User: The target is pyridoxamine 5'-phosphate oxidase from Nocardioides.

Target sequence: MSIPVDVADLPAAVAGFEQAFLLTTPRNGERAGRVKAVSVAPVVEGGRVRLPGPGRGTVLNVQDNPEATLLFAPTDPAAHSLLVDGRAEVDGDDVVLVATSAVLHRSHA

Starting nanobody, numbered sequentially: QVQLQESGGGLVQAGGSLRLSCAVSGITFNIPFMYWYRQAPGKQRELVAIIFPSGSTYYADSAKGRFTISRDNTKNTVYLQMDNLKPEDTAVYYCNAQDKRGNYWGQGTQVTVSS

A model of the two together, with the target as the first chain:
Amino acid sequence: MSIPVDVADLPAAVAGFEQAFLLTTPRNGERAGRVKAVSVAPVVEGGRVRLPGPGRGTVLNVQDNPEATLLFAPTDPAAHSLLVDGRAEVDGDDVVLVATSAVLHRSHA
Amino acid sequence: QVQLQESGGGLVQAGGSLRLSCAVSGITFNIPFMYWYRQAPGKQRELVAIIFPSGSTYYADSAKGRFTISRDNTKNTVYLQMDNLKPEDTAVYYCNAQDKRGNYWGQGTQVTVSS
């Protein structure tokens, strides 16, 4: 079950989660099509989410393919996850995700 | 310990109104998501409404235009105002909260809408 979340509510929505993962997928090279998931500590700046130092492999994936997803995992697996889709930009060693959509997702209650 | 307590249910005639309350204790009023669900006998529990910390709301199609979710952070309480009630609104209504520590449910309050 997916429930749309307004991007304007992201700062509040993010505050409800302890764990986040940035998911990136290269379009080219030996790892083309393979998702890379890394733990991140998101800093929300309006509709932009800063992901400090997610690692060189992630930075390279973003340079190759800017489409990315940020997954917020709940502590209780029966609770909602938050998925934030957007386009990623590289800023030095950081990645900045410009959110385009967000959904709450939950297995059957 | 986090506790949710619903109140305000009862028997009402079709076309009538009820206001449900959900008192929240054991957590800060900063819970990002507050939900109302309902469950009729023999049916799966279904979402009715969400209130986000910003004050933005989401309603299931069955509730739009008739139900209003709201919150009072000074009282740590979430409300569901239900207007123009119909027999198909008969169910046990549950409030639900989620924060980084867990997923919390109340025990529910019965709403019965007679024709």

Advisor: Every structure and binding effect here is a model's prediction, at best a reasonable guess, and none is a measurement.

User: The binder's Pro32 rests against target Ala12 and Gly16, while its Asn96 has no lasting contact. Would a Pro32Ala, Asn96Gln candidate beat the starting sequence?

Advisor: Probably not; it would fall short. Neither new residue holds on to the target, and binder Phe33 and Gln98 lose some packing. Proline's ring may help shape CDR1, though either mutation could be responsible.

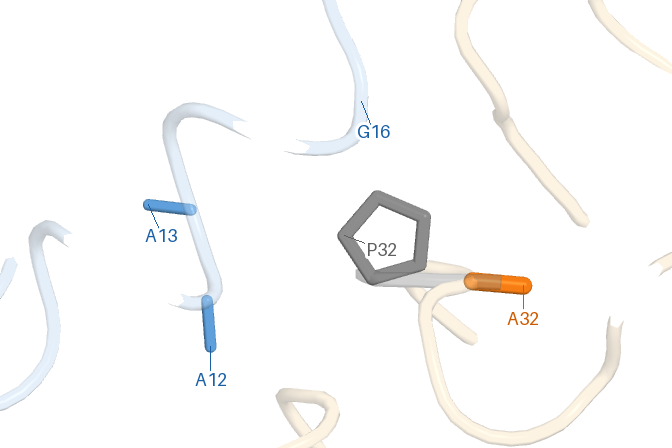
Pro32Ala near target Ala12, Ala13 and Gly16, with the old side chain gray, the new one orange and target residues blue. Throughout, dashed lines are the polar contacts of just the one model drawn; only those that persist from model to model count as bonds in the text.

User: Binder Phe52 lies against target Val5, Asp9 and Leu104. Does Phe52Leu, with Asn96Gln, bind more tightly?

Advisor: No, less tightly, by prediction. Leu52 reaches only Asp9, and Gln96 again finds no partner. The aromatic ring probably spans a hydrophobic patch too wide for leucine.

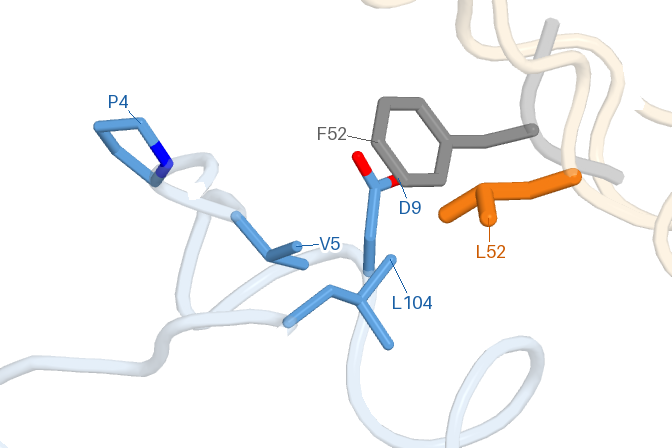
Phe52Leu with target Pro4, Val5, Asp9 and Leu104.

User: Binder Pro53 touches target Ala12, and binder Asn103 touches target Asp76 and Ala79. Is the effect of Pro53Trp and Asn103Lys on affinity positive, negative or null?

Advisor: Strongly negative, as modelled. No reliable binding pose emerges, so any explanation is tentative. Tryptophan may crowd Ala12, or lysine may be repelled by nearby target Arg106.

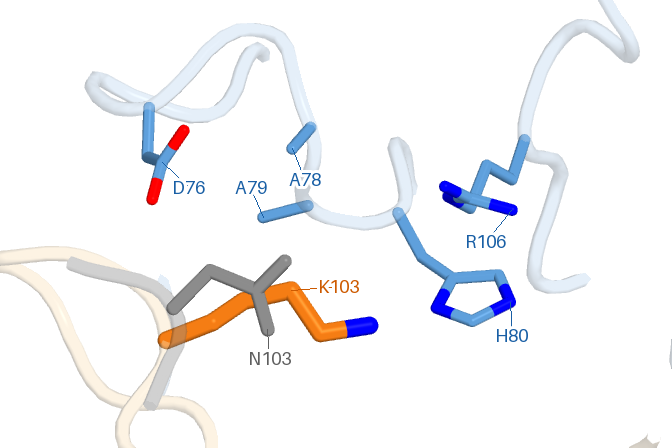
Asn103Lys with target Asp76, Ala79 and Arg106.

User: Binder Tyr35 packs against target His80 and hydrogen-bonds to it, while binder Ile50 meets target Ile3. Can Tyr35Phe with Ile50Leu be regarded as beneficial?

Advisor: Yes, it is predicted to be beneficial, and this candidate becomes the parent sequence. Phe35 and Leu50 keep the same packing partners, and binder Tyr37 now hydrogen-bonds to His80. The hydroxyl at 35 seems dispensable when a neighbour can take over, but the gain belongs to the pair.

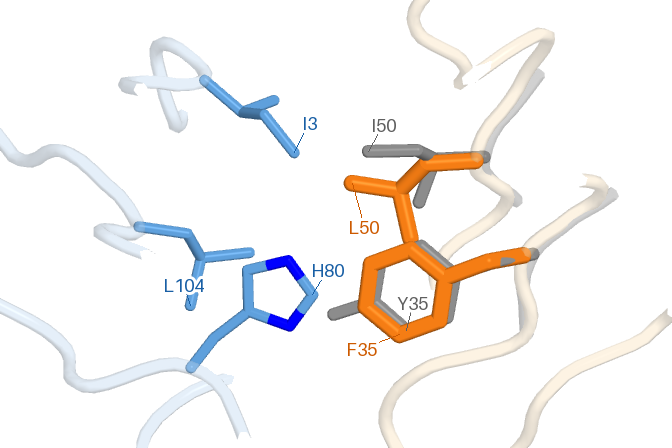
Tyr35Phe and Ile50Leu with target Ile3, His80 and Leu104.

User: Binder Ser56 hydrogen-bonds to target Asp9, and binder Asp99 grazes target Gly16. What would you expect Ser56Tyr and Asp99Tyr to do to binding?

Advisor: Probably weaken it. Tyr56 bonds to the backbone of target Pro4 instead, Tyr99 stays marginal, and binder Tyr37 trades its bond to target His80 for one to Arg106. A short hydroxyl side chain may suit Asp9 better.

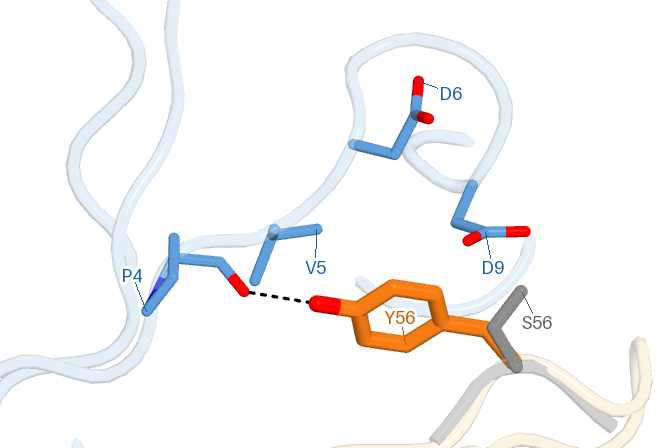
Ser56Tyr with target Pro4, Asp6 and Asp9.

User: Binder Arg101 only brushes target Thr75, and binder Asn103 sits against target Asp76 and Ala79. Do Arg101Lys and Asn103Lys improve complementarity?

Advisor: No, predicted binding worsens sharply. Lys101 remains peripheral. Lys103 makes a backbone hydrogen bond with Asp76 but brings positive charge close to target Arg106. Both candidates with this lysine fare badly, which suggests repulsion.

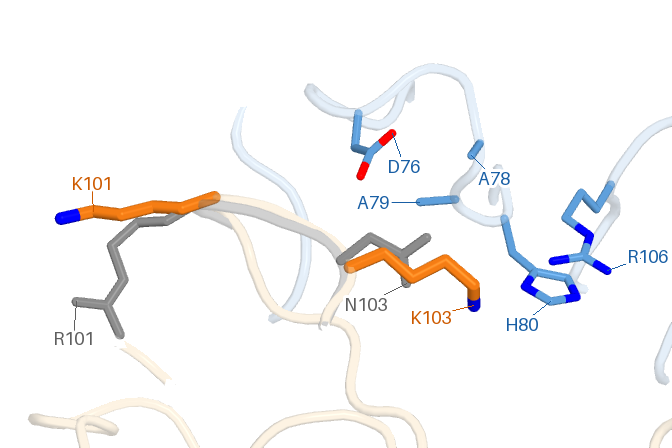
Asn103Lys and Arg101Lys with target Asp76, Ala79 and Arg106.

User: Binder Tyr58 covers target Ile3 and Pro4. Binder Gln98 packs against target Ala79 and His80, bonding to the histidine's backbone and side chain. Would Tyr58Val with Gln98Ser beat the parent sequence?

Advisor: Probably not; it would fall far short. The model cannot place this candidate with confidence. Both side chains shrink, plausibly giving up packing and hydrogen bonds at two separate anchors.

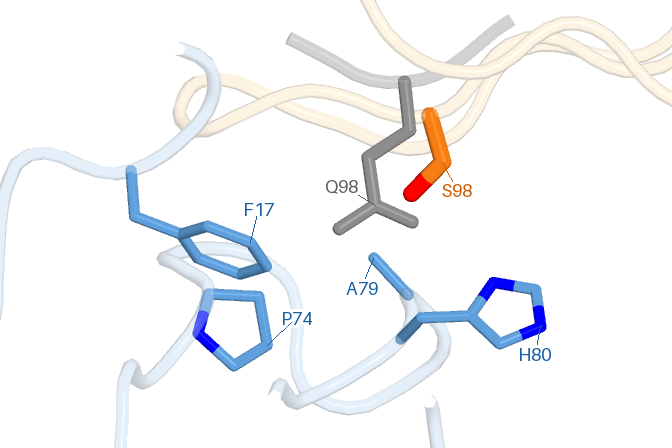
Gln98Ser with target Phe17, Ala79 and His80.

User: Binder Ser56 bonds to target Asp9. Binder Lys100 lies along target Ala15, Gly16 and Phe17, its backbone bonding to Gly16 and Thr75. Does Ser56Lys with Lys100Val bind more tightly?

Advisor: No, less tightly, in the model. Lys56 forms a salt bridge with Asp9, while Val100 keeps some packing but loses the backbone bond to Gly16. An exposed salt bridge may be worth too little to repay the lost hydrogen bonds.

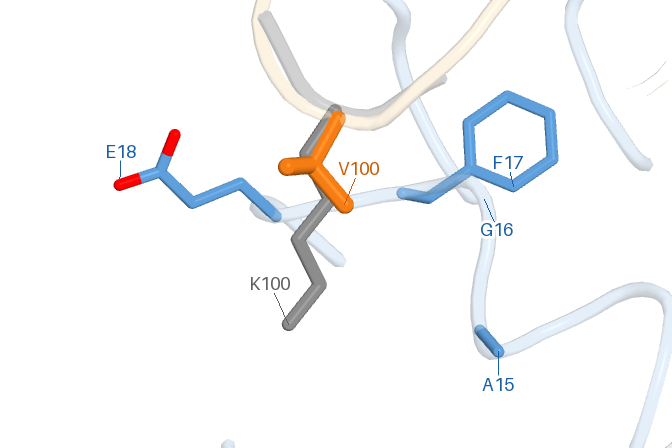
Lys100Val with target Ala15, Gly16, Phe17 and Glu18.

User: Is the effect of Tyr58Arg and Lys100Phe positive, negative or null? The tyrosine covers target Ile3 and Pro4, and the lysine runs along target Ala15 to Phe17.

Advisor: Negative, by prediction. Arg58 forms salt bridges with target Asp6 and Asp9, and Phe100 keeps both backbone bonds while touching target Phe17 and Glu18. These contacts look favourable and do not explain the decline.

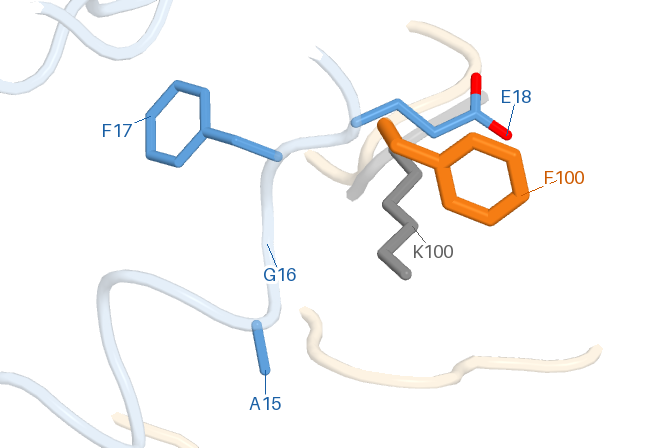
Lys100Phe with target Gly16, Phe17 and Glu18.

User: Binder Gln98 bonds to target His80, and binder Lys100 to target Gly16 and Thr75. Can Gln98Trp with Lys100Gln be regarded as beneficial?

Advisor: No, it is predicted to be very detrimental. Trp98 packs against target Phe17, His80 and Leu104 without those hydrogen bonds, and Gln100 touches only target Ala15. Binder Asn103 also loses its packing, so the bulky ring may push CDR3 out of place.

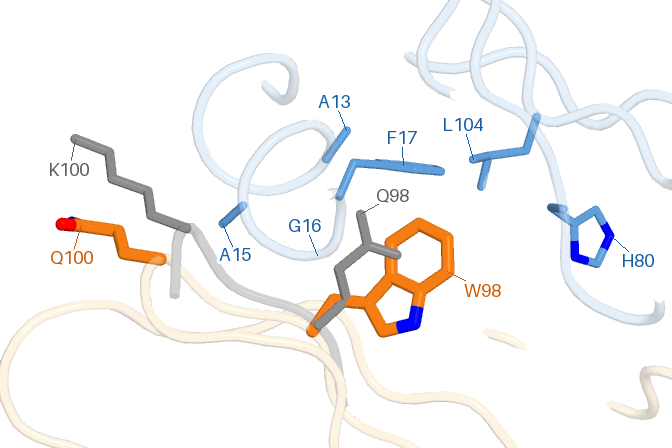
Gln98Trp and Lys100Gln near target Ala15, Phe17, His80 and Leu104, with the old binder laid onto the new pose.

User: Binder Phe35 and Gln98 both meet target His80. What would you expect from Phe35Ser and Gln98Val?

Advisor: Probably much weaker binding. No dependable pose is found. Serine offers little packing and valine's side chain cannot hydrogen-bond, so His80 likely loses both kinds of support.

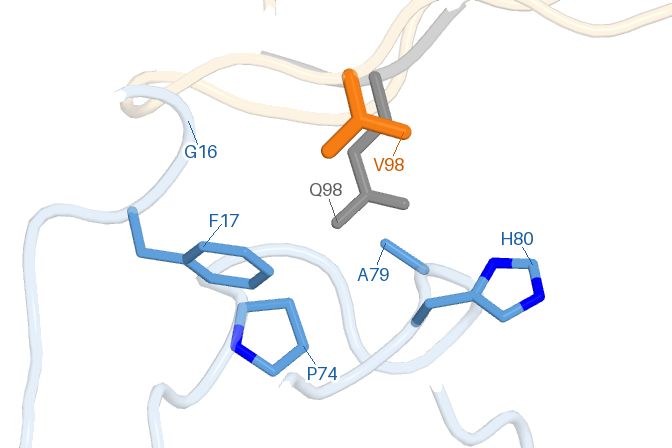
Gln98Val with target Phe17, Ala79 and His80.

User: Binder Pro32 now touches target Gly16, and binder Asn103 still touches target Asp76 and Ala79. Do Pro32His and Asn103Glu improve complementarity?

Advisor: Yes, predicted binding improves, and both mutations join the parent sequence. Glu103 keeps the packing and adds a salt bridge with target Arg106, apparently outweighing the like charge of Asp76. His32 has no stable contact, so glutamate is the likelier contributor, though it is not tested alone.

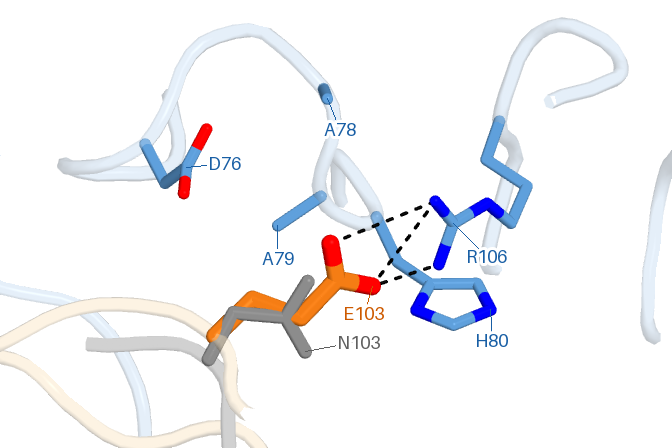
Asn103Glu with target Asp76, Ala79 and Arg106.

User: Binder Gly102 skims target Thr75 and Asp76, and binder Glu103 pairs with target Arg106. Would Gly102Gln with Glu103His beat the parent sequence?

Advisor: Probably not; it would fall well short. Gln102 touches Asp76 and His103 touches target Ala78 and Ala79, but the salt bridge disappears, as does binder Lys100's backbone bond to Thr75. Losing the charge is a likely cost, and replacing glycine may also strain the loop.

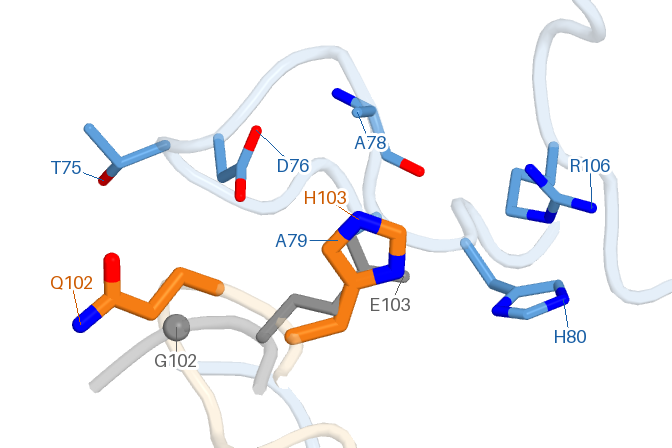
Glu103His and Gly102Gln with target Asp76, Ala78, Ala79 and Arg106.

User: Binder Phe35 now contacts target Ile3, His80 and Leu104, while binder Ser54 is just within reach of target Asp9. Does Phe35Ala with Ser54Asp bind more tightly?

Advisor: No, far less tightly, as computed. Ala35 keeps no lasting contact, and Asp54 merely grazes target Ala12. Alanine probably leaves a hollow beside His80, and the new carboxylate may avoid Asp9.

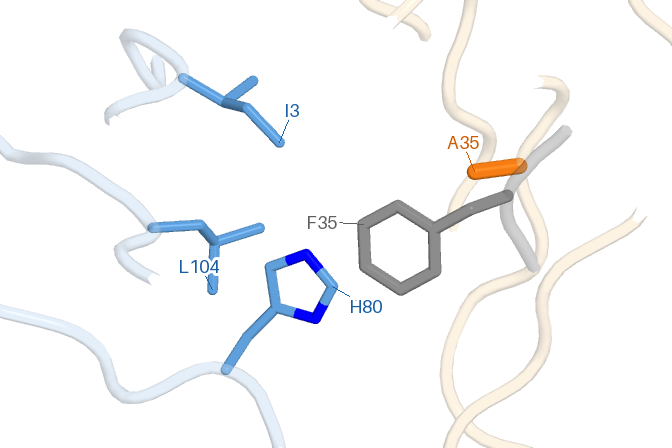
Phe35Ala with target Ile3, His80 and Leu104.

User: Binder Phe33 sits against target Ala13, Phe17 and Leu104, and binder Glu103 bridges to target Arg106. Is the effect of Phe33Trp and Glu103Asp positive, negative or null?

Advisor: Negative, in the model. Asp103 preserves the salt bridge. Trp33 exchanges Ala13 for target Gly16, while binder Phe35 and Tyr37 lose some packing. The larger ring may unsettle its neighbours, although the shorter acid could also matter.

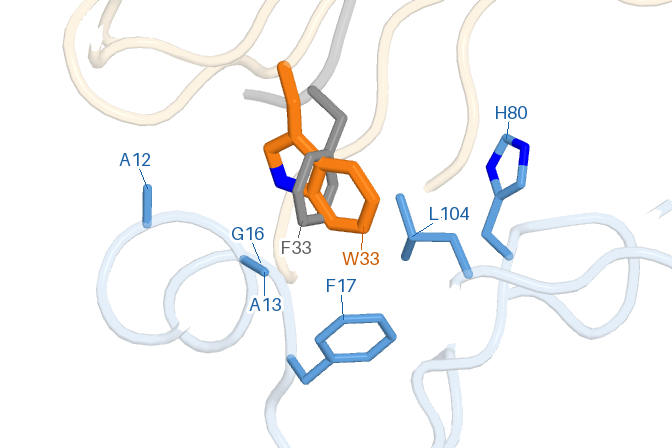
Phe33Trp with target Ala13, Gly16, Phe17 and Leu104.

User: Binder Phe35 contacts target Ile3, His80 and Leu104, and binder Arg101 hardly reaches target Thr75. Can Phe35Leu with Arg101Met be regarded as beneficial?

Advisor: Yes, the prediction is beneficial, so this candidate is the new parent sequence. Leu35 touches only His80, and Met101 stays marginal. However, binder Tyr37, Leu50 and Pro53 gain packing on target Arg106, Ile3 and Ala12, respectively. Leucine may let the surfaces settle together, or shedding arginine's charge may help.

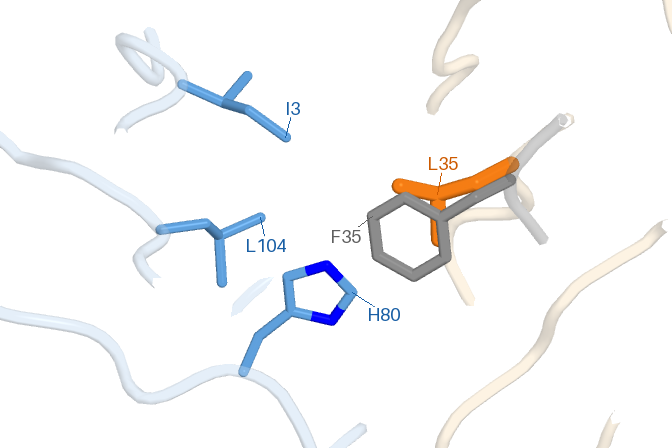
Phe35Leu with target Ile3, His80 and Leu104.

User: Binder Leu35 rests on target His80, and binder Gln98 now bonds to both His80 and the backbone of target Gly16. What would you expect Leu35Val and Gln98Tyr to do?

Advisor: Probably weaken binding considerably. Val35 loses touch, Tyr98 packs against target Phe17 and Ala79 without glutamine's bonds, and binder Tyr37 lets go of target His80 and Arg106. Valine seems too short, and a ring seems a poor substitute for the amide.

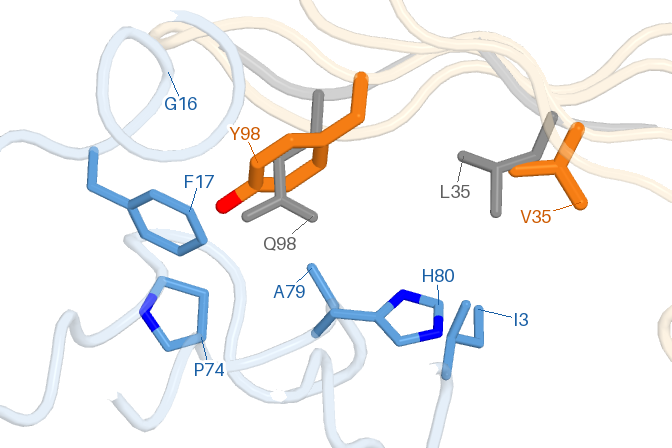
Gln98Tyr and Leu35Val with target Gly16, Phe17, Ala79 and His80.

User: Binder Tyr58 covers target Ile3 and Pro4, while binder Asn96 lightly touches target His80 and Arg106. Do Tyr58Ala and Asn96Phe improve complementarity?

Advisor: No, modelled binding becomes much worse. Ala58 scarcely reaches its old partners, Phe96 presses against target Ala79 and His80, and the binder shifts position. Removing one ring and wedging in another likely upsets the fit.

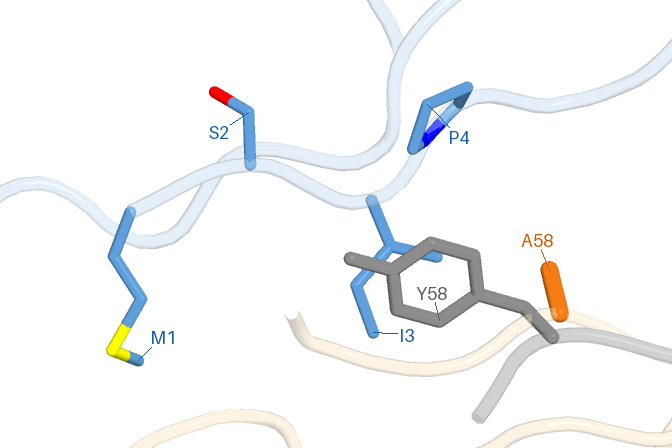
Tyr58Ala with target Met1, Ser2, Ile3 and Pro4.

User: Binder Ile31 touches target Ala15, and binder Leu35 touches target His80. Would Ile31Leu with Leu35Trp beat the parent sequence?

Advisor: Probably not; it would fall far behind. Leu31 leaves Ala15, as does binder His32, which touches it in the parent sequence. Trp35 still meets His80, but binder Tyr37 loses its packing against target His80 and Arg106, suggesting that tryptophan is too large.

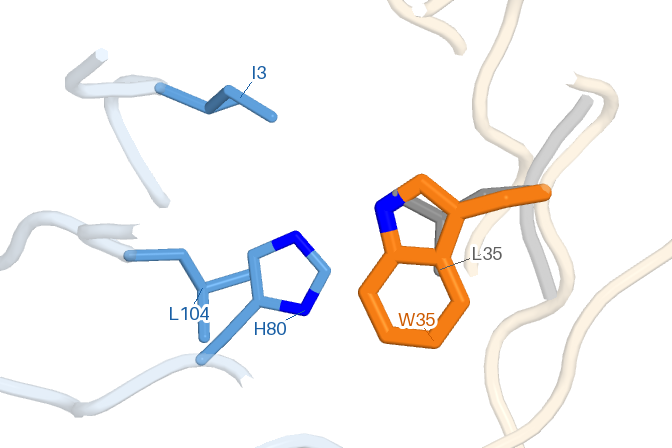
Leu35Trp with target Ile3, His80 and Leu104.

User: Which candidate is best overall?

Advisor: The one carrying Pro32His, Tyr35Leu, Ile50Leu, Arg101Met and Asn103Glu. It has a confidently modelled interface and is predicted to bind far better than the start.

Final sequence: QVQLQESGGGLVQAGGSLRLSCAVSGITFNIHFMLWYRQAPGKQRELVALIFPSGSTYYADSAKGRFTISRDNTKNTVYLQMDNLKPEDTAVYYCNAQDKMGEYWGQGTQVTVSS

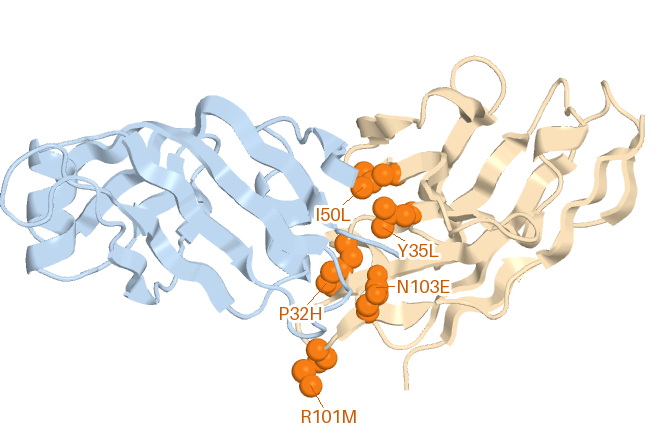
The final complex, with the target pale blue, the binder pale orange and side chains that differ from the start as orange spheres.

User: What does this target want from a binder?

Advisor: Mutations come in pairs here, so preferences at single positions are inferences. Around target His80, the predictions favor a medium-sized hydrophobic residue at binder position 35, leucine or phenylalanine, with hydrogen bonds from Tyr37 and Gln98. Every candidate replacing that glutamine fares much worse. They also favor glutamate at binder position 103, facing target Arg106.

The target's N-terminal stretch and adjoining helix take hydrophobic packing from binder Phe33, Leu50, Phe52 and Tyr58, while the small hydroxyls of binder Ser54 and Ser56 serve target Asp9. Binder Lys100 lies against target Phe17 and Glu18, and no candidate replacing it does better.

The predictions argue against lysine at binder position 103, very small or very large side chains at 35, bulky rings at 96 or 98, and giving up the aromatics at 52 and 58. Candidates that trade existing contacts for salt bridges to target Asp9 also fall short.